# Nanobody design against a bacterial thiamine-binding protein domain

The target is a bacterial thiamine-binding protein domain-containing protein.

Target sequence: MPIFDISVSPLGTGSTSVSRYVRAAFEVIKKSGLKYTLSPMGTCLQGDWDKIFATIKQIHDTLADMGCGRLVTSIRIDDRRDKEQPMQAKVERVLGQK

Starting nanobody (numbered sequentially, not by an antibody scheme): QVQLVESGGGLVQAGGSLRLSCAASGFIDSYSQYWWYRQAPGKEREWVAAIAVGRGNIWYADSVKGRFTISRDNAKNTVYLQMNSLKPEDTAVYYCNVLQFFEGDDIEDYWGQGTQVTVSA

Here is the predicted structure of the unmutated complex.
Amino acid sequence: MPIFDISVSPLGTGSTSVSRYVRAAFEVIKKSGLKYTLSPMGTCLQGDWDKIFATIKQIHDTLADMGCGRLVTSIRIDDRRDKEQPMQAKVERVLGQK
Amino acid sequence: QVQLVESGGGLVQAGGSLRLSCAASGFIDSYSQYWWYRQAPGKEREWVAAIAVGRGNIWYADSVKGRFTISRDNAKNTVYLQMNSLKPEDTAVYYCNVLQFFEGDDIEDYWGQGTQVTVSA
Repeated sequence: MPIFDISVSPLGTGSTSVSRYVRAAFEVIKKSGLKYTLSPMGTCLQGDWDKIFATIKQIHDTLADMGCGRLVTSIRIDDRRDKEQPMQAKVERVLGQK
Repeated sequence: QVQLVESGGGLVQAGGSLRLSCAASGFIDSYSQYWWYRQAPGKEREWVAAIAVGRGNIWYADSVKGRFTISRDNAKNTVYLQMNSLKPEDTAVYYCNVLQFFEGDDIEDYWGQGTQVTVSA
């Protein structure tokens, strides 16, 4: 399952409009049912490729409907297809940690 | 303040059809979205369809695409979910939801009480 790190940035809006758009984008992510983690710089999503891209488009449609005339979205994808080593799920057996 | 009342649920045999209605009272902003969700016993609530009040954008979950149609009444404040070719796995409580995006930081999320849909084999 790929991991997406996305950041949706409204451009050319007043400062008071930005938090509204950011909150709306987050609500769409919540309603999508995708696994997500918020961070100060954006949102990390994990799930099906098509579902994630459809959600991103839905965010753009939503913010445009709200009056946002220009959006720039940064997407970084960690697409690990390591066939020999399951990676994420086995991590909890870590290394001794706690 | 928004209140939502769903109706139109019932018992139907597989392959049948039902039409759900969601009547909203109160002010619905042109930036709002209506969502239909469903929750089967023992499962998480999942969305099935959504429609924007403003430009009328429509979204469907893959599981219902081609079988369900969401629409909004021209008089506004009422949204429908036409469900065709129903399957037993469509059995769930169906919820109407309104998500409103106001200026500033206010986002309001209203839920109805739900209507039961049961599809028998």

All structures and binding outcomes here are computed predictions, and none has been tested by experiment.

## Aromatic and hydrophobic contacts

Judged against the starting nanobody, which is the initial working design, W59->T is predicted to diminish binding. W59, in the binder's CDR2, lies against Q58 and D61 on a target helix. The mutant has no reliable modelled pose, so its contacts cannot be read. A short, branched threonine probably cannot cover the stretch of helix that the broad indole ring spans.

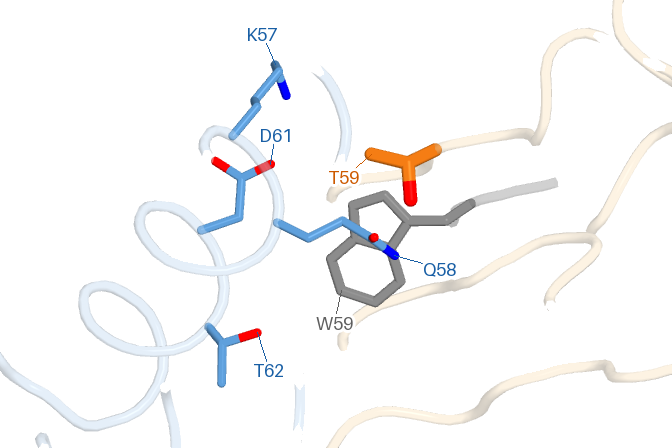
W59->T beside target Q58, D61 and T62, with the old side chain in gray, the new one in orange and target residues in blue. The close-ups each come from a single predicted structure, whose polar contacts are dashed; the discussion ignores those that don't recur across predictions.

Predicted binding after L99->V/F101->L is worse than that of the working design. Both positions are in CDR3, where L99 rests on target E27 and K31, and F101 sits among target A24, T62 and M66. The replacements are still hydrophobic but smaller, and the complex becomes uncertain. Lost reach and packing are a plausible cause, though the two mutations cannot be judged separately.

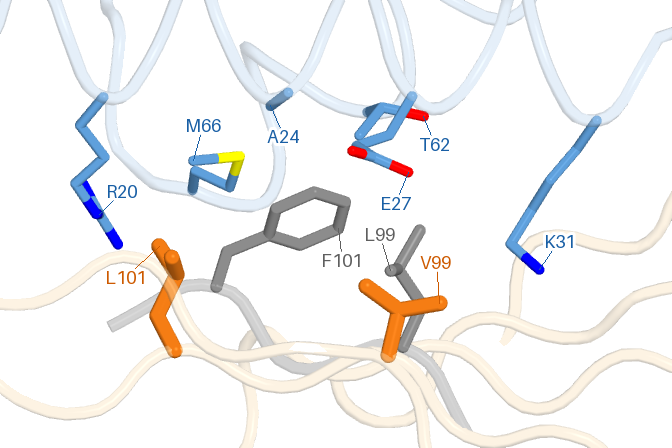
L99->V/F101->L laid onto the earlier pose, with target A24, E27, K31, T62 and M66.

Y31->R/F102->V is likely a setback. The binder's Y31, in CDR1, leans on target R20 and M66, while F102, in CDR3, hydrogen-bonds to R20 through its backbone. No dependable binding mode emerges for the mutant. Arginine would put a positive charge next to R20, and valine could change how the loop holds its backbone, so either may be responsible.

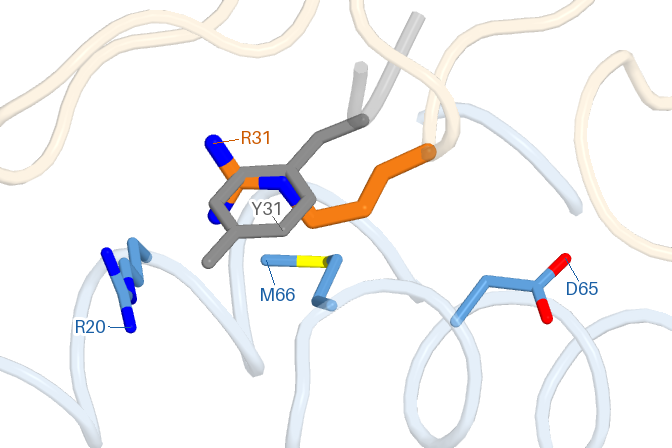
Y31->R with target R20, D65 and M66.

The W35->D/F102->E mutant should bind the target less tightly than the working design. W35, in CDR1, packs against target K31, and F102 again is the residue whose backbone meets R20. Two acids near two basic target residues might look complementary, yet the mutant finds no convincing placement. Aspartate offers little surface for a lysine's hydrocarbon stem, which may matter, but the glutamate could equally account for the result.

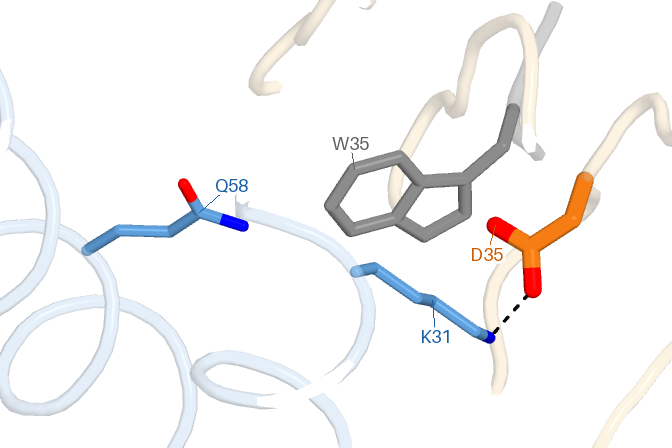
W35->D with target K31 and Q58.

With W59->F in place, the binder is predicted to underperform the working design. Phenylalanine keeps an aromatic ring at the position facing target Q58 and D61, but the pose is as unresolved as it is with threonine. Aromatic character alone therefore seems insufficient. Both replacements lack tryptophan's larger surface and its ring NH, and either feature could be what this site needs.

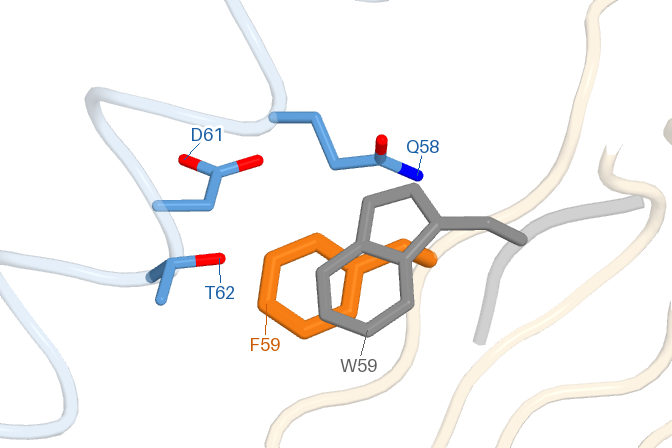
W59->F with target Q58, D61 and T62.

## The CDR3 tip and its flanks

Compared with the working design, F102->Y/I107->T gives weaker predicted binding. In the working design, I107 lies across target R23 and E27, whose side-chain stems offer nonpolar surface beneath their charged ends. Threonine shrinks that contact and makes it more polar, while tyrosine adds a hydroxyl to the binder residue at R20. The mutant cannot be placed with confidence, and neither change can be singled out.

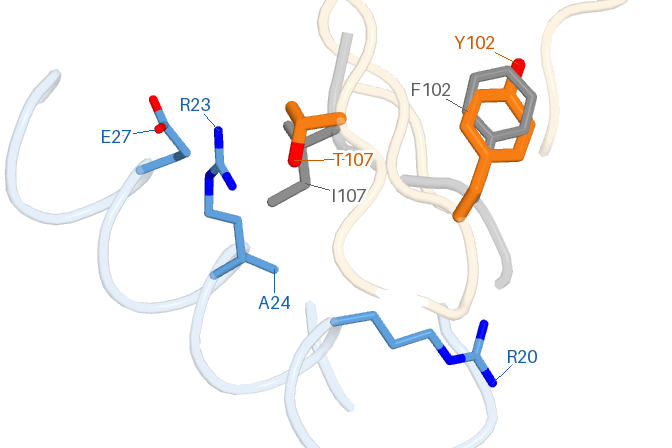
F102->Y/I107->T with target R20, R23, A24 and E27.

Binding after G104->W is expected to be poorer than that of the working design. G104, at the tip of CDR3, only grazes target R20, and the tryptophan mutant yields no trustworthy complex. So faint a contact does not explain the loss. Glycine permits backbone angles that other residues disfavor, and the turn may depend on that freedom.

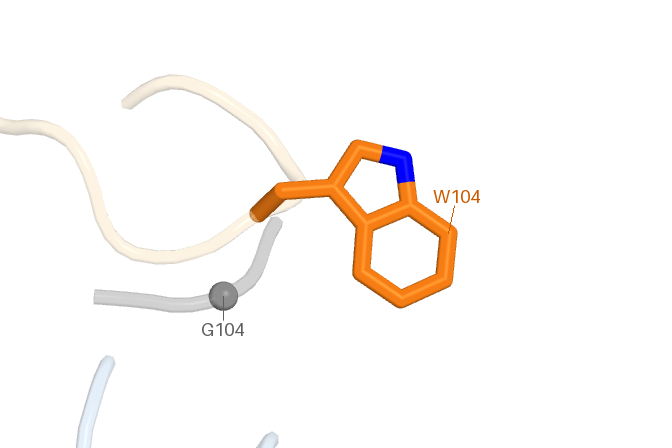
G104->W, with no target residue close enough to be drawn.

F102->E on its own is probably a step backward. The hydrogen bond from binder position 102 to target R20 uses the backbone, so glutamate could in principle keep it and add a salt bridge. Instead the binding mode becomes unclear. This mutation is thus enough to cause a loss without W35->D. The phenyl ring may help organize CDR3, which would also fit the valine and tyrosine mutants, although those carry other changes.

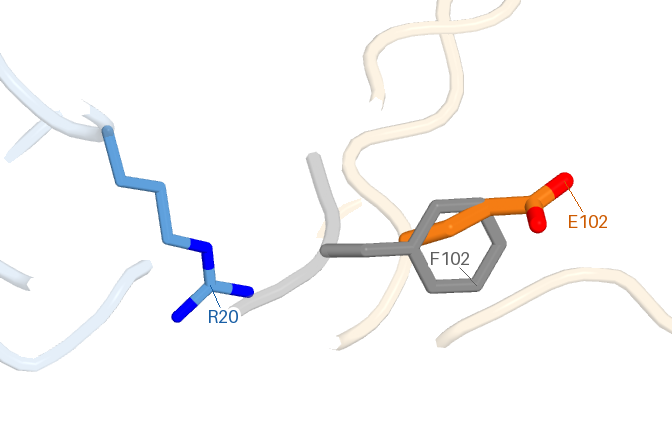
F102->E with target R20.

The W59->Q/D109->Q mutant is expected to hold the target less tightly than the working design. Besides removing the indole from target Q58 and D61, it neutralizes D109 in CDR3, which forms a salt bridge with target K31 but also sits near the like-charged E27. Glutamine would ease that repulsion at the cost of the bridge. No firm pose results, and since the other W59 replacements lose ground alone, this says little about D109.

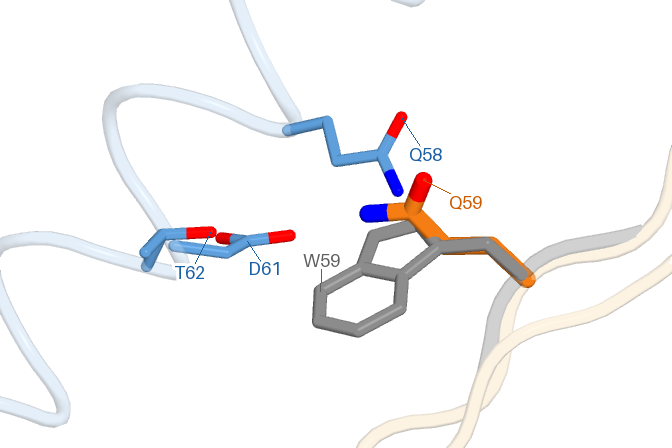
W59->Q laid onto the earlier pose, with target Q58, D61 and T62.

With E103->W in place, the binder falls short of the working design in the predictions. E103 in CDR3 makes only marginal contact with target R20, and the mutant's position on the target is left in doubt. Contacts say little here, but an acid may suit the neighborhood of R20 better than a bulky neutral ring. None of the mutations so far is carried forward.

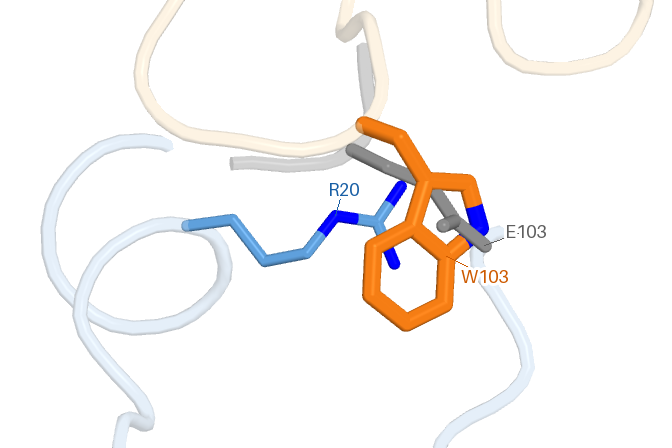
E103->W with target R20.

## CDR2 and the helix at D65

Judged against the working design, R55->K confers improved predicted binding. The binder's R55, in CDR2, packs against target D65, and K55 does the same. The positive charge stays beside the acid, so the contacts do not reveal the source of the gain. Lysine's slimmer end may simply fit more easily. The mutation joins the working design.

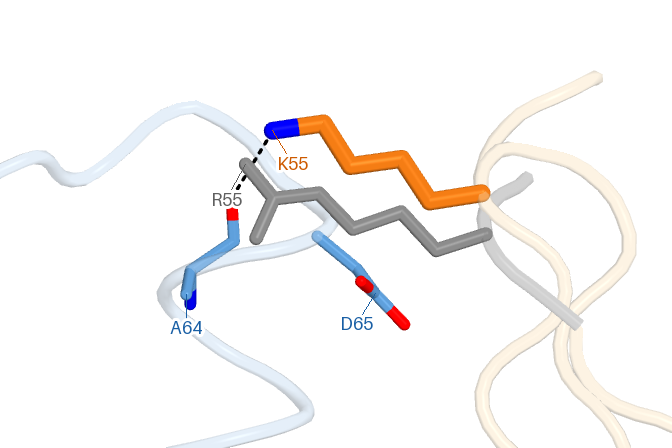
R55->K with target A64 and D65.

Modelled binding after G54->N/D105->G is far better than that of the working design. G54 in CDR2 has no consistent contact with the target, whereas N54 packs on D65 and hydrogen-bonds to its backbone. In CDR3, G105 gives up the aspartate's hydrogen bond to target S19 but keeps the backbone hydrogen bond to R23. The new amide contact is an appealing explanation, though glycine might also relax the CDR3 turn, and the pair is only tested together. Both mutations are kept.

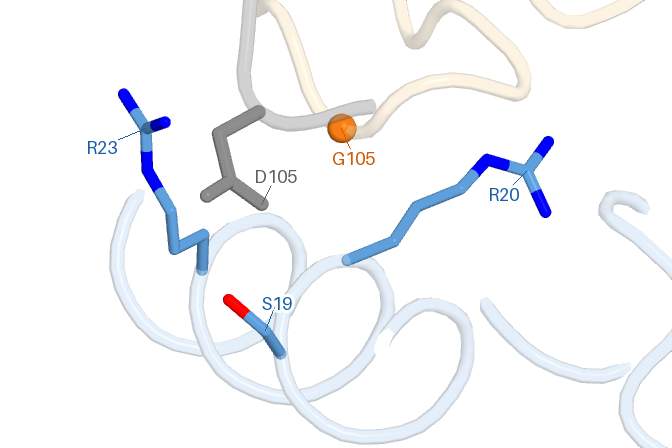
D105->G with target S19, R20 and R23.

## CDR1 and the neighboring F101 site

W35->Q is likely a major setback. Glutamine replaces the ring's packing on target K31 with a hydrogen bond, and the interface shifts around it. The binder's Q33 loses its hydrogen bond to target T62, and framework Y37 loses its bond to the K31 backbone. Framework W47 moves from target S32 to K31, while binder A52 and F101 pick up contacts with target D65 and R20, respectively. The indole appears to set how the binder sits, a role that a small polar side chain cannot fill, consistent with the earlier aspartate mutant. W35 stays.

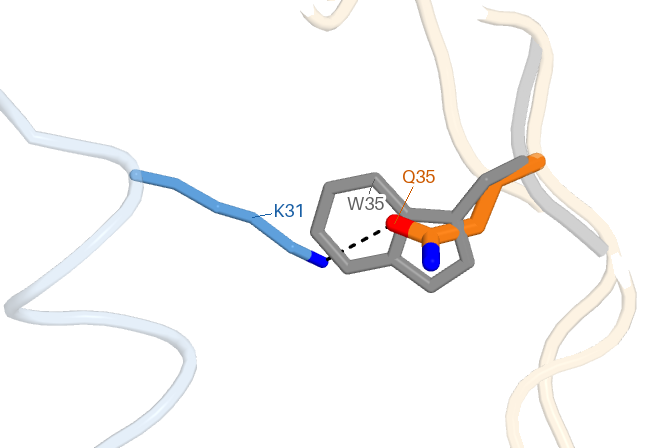
W35->Q with target K31, with the old binder laid onto the new pose.

The F101->Y mutant should bind the target far less tightly than the working design. Tyrosine touches the same target residues that F101 does at this stage: A24, E27, T62 and M66. Elsewhere, the F102 backbone loses its hydrogen bond to target R20, and the binder's framework D62 comes near the like-charged target D50. These shifts need not be the cause. The added hydroxyl may be crowded or poorly solvated in a site that suits a plain phenyl ring, so F101 is retained.

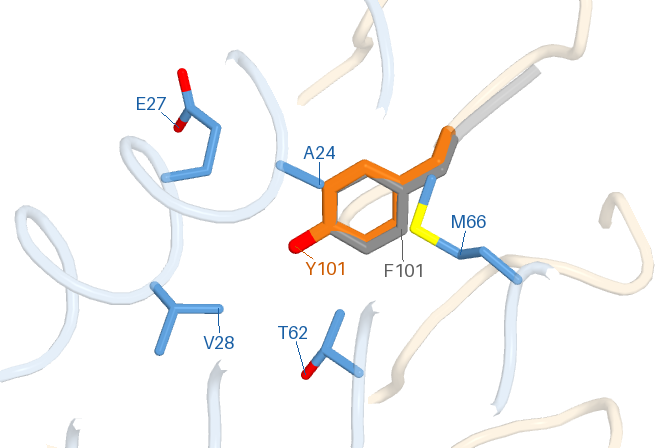
F101->Y with target A24, E27, V28, T62 and M66.

With Y31->I in place, the binder is predicted to trail the working design by a wide margin. The binder's Y31 covers target R20 and M66, and with isoleucine no credible pose remains. Isoleucine is hydrophobic but shorter and branched near the backbone. Together with the arginine mutant, this suggests that the site wants tyrosine's flat ring, and Y31 is left as it is.

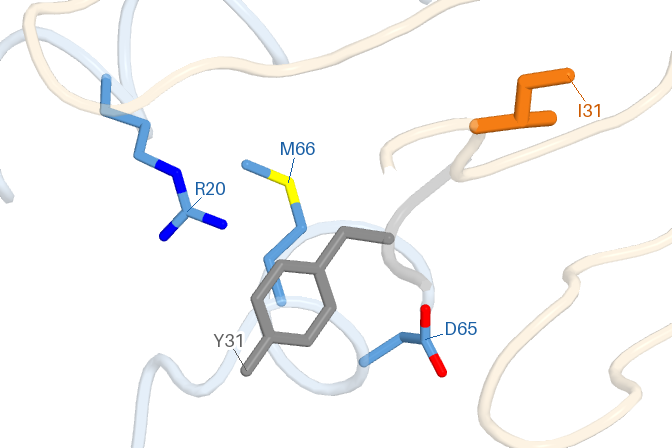
Y31->I laid onto the earlier pose, with target R20, D65 and M66.

Relative to the working design, D29->Y/S30->K is predicted to improve binding. Neither CDR1 position makes lasting contact with the target, before or after. The binder's Y31 leaves target R20, the F102 backbone bond to R20 disappears, and binder D62 approaches target D50. The last two shifts also occur with F101->Y, so they are poor guides to the outcome. The contacts do not explain this gain, which may come from CDR1 shape or a more positive charge near the target's acidic helix. Both mutations are kept.

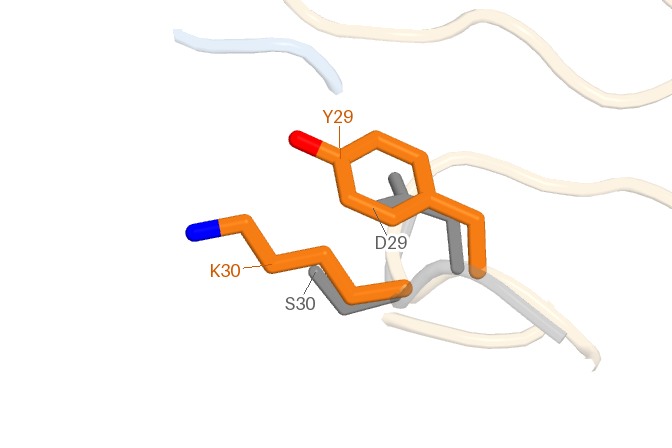
D29->Y/S30->K, with no target residue close enough to be drawn.

## The complete interface

The best design overall carries D29->Y/S30->K/G54->N/R55->K/D105->G. It has a confidently modelled interface and is predicted to bind far better than the starting nanobody.

Final sequence: QVQLVESGGGLVQAGGSLRLSCAASGFIYKYSQYWWYRQAPGKEREWVAAIAVNKGNIWYADSVKGRFTISRDNAKNTVYLQMNSLKPEDTAVYYCNVLQFFEGGDIEDYWGQGTQVTVSA

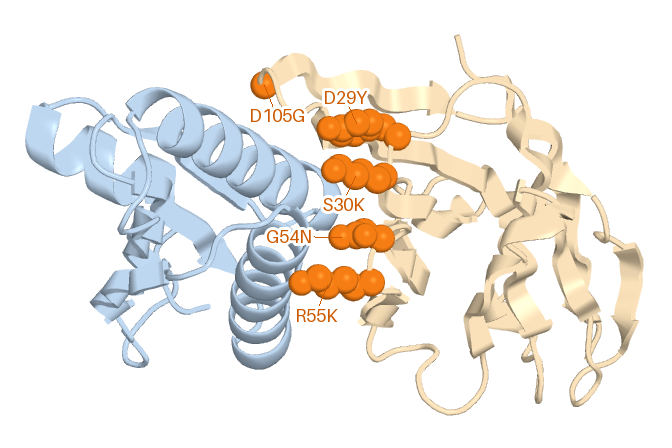
The whole final complex, with the target in pale blue, the binder in pale orange and side chains that differ from the start as orange spheres.

## What the predictions favor

The predictions favor a binder that covers the target's helices with closely matched aromatic side chains. The clearest preferences are for binder W35 on target K31 and Q58, W59 on Q58 and D61 (with a hydrogen bond to D61 in the final model), Y31 on D65 and M66, and F101 among A24, E27, T62 and M66. Even a conservative aromatic swap at 59 or 101 lowers predicted binding.

Around target K31, the final model combines packing from binder L99, hydrogen bonds from Y37 and N97, and a salt bridge from D109. Binder I107 covers target R23 and E27, W47 rests on S32, and Q33 hydrogen-bonds to T62. These residues are either unchanged throughout or mutated only in pairs, so their individual worth is less certain.

At target D65, lysine is favored over arginine at binder position 55. An asparagine at 54 supplies a hydrogen bond to the target backbone, although its predicted benefit is shared with G105. The CDR3 tip fares best with F102, G104 and E103, which forms a salt bridge with target R20 in the final model. Y29 and K30 help as a pair without steady target contact.

The changes to avoid are shrinking the interface aromatics, adding a hydroxyl at 101, placing tryptophan at 103 or 104, and trading a packing ring for a polar group merely because a charged target residue is nearby.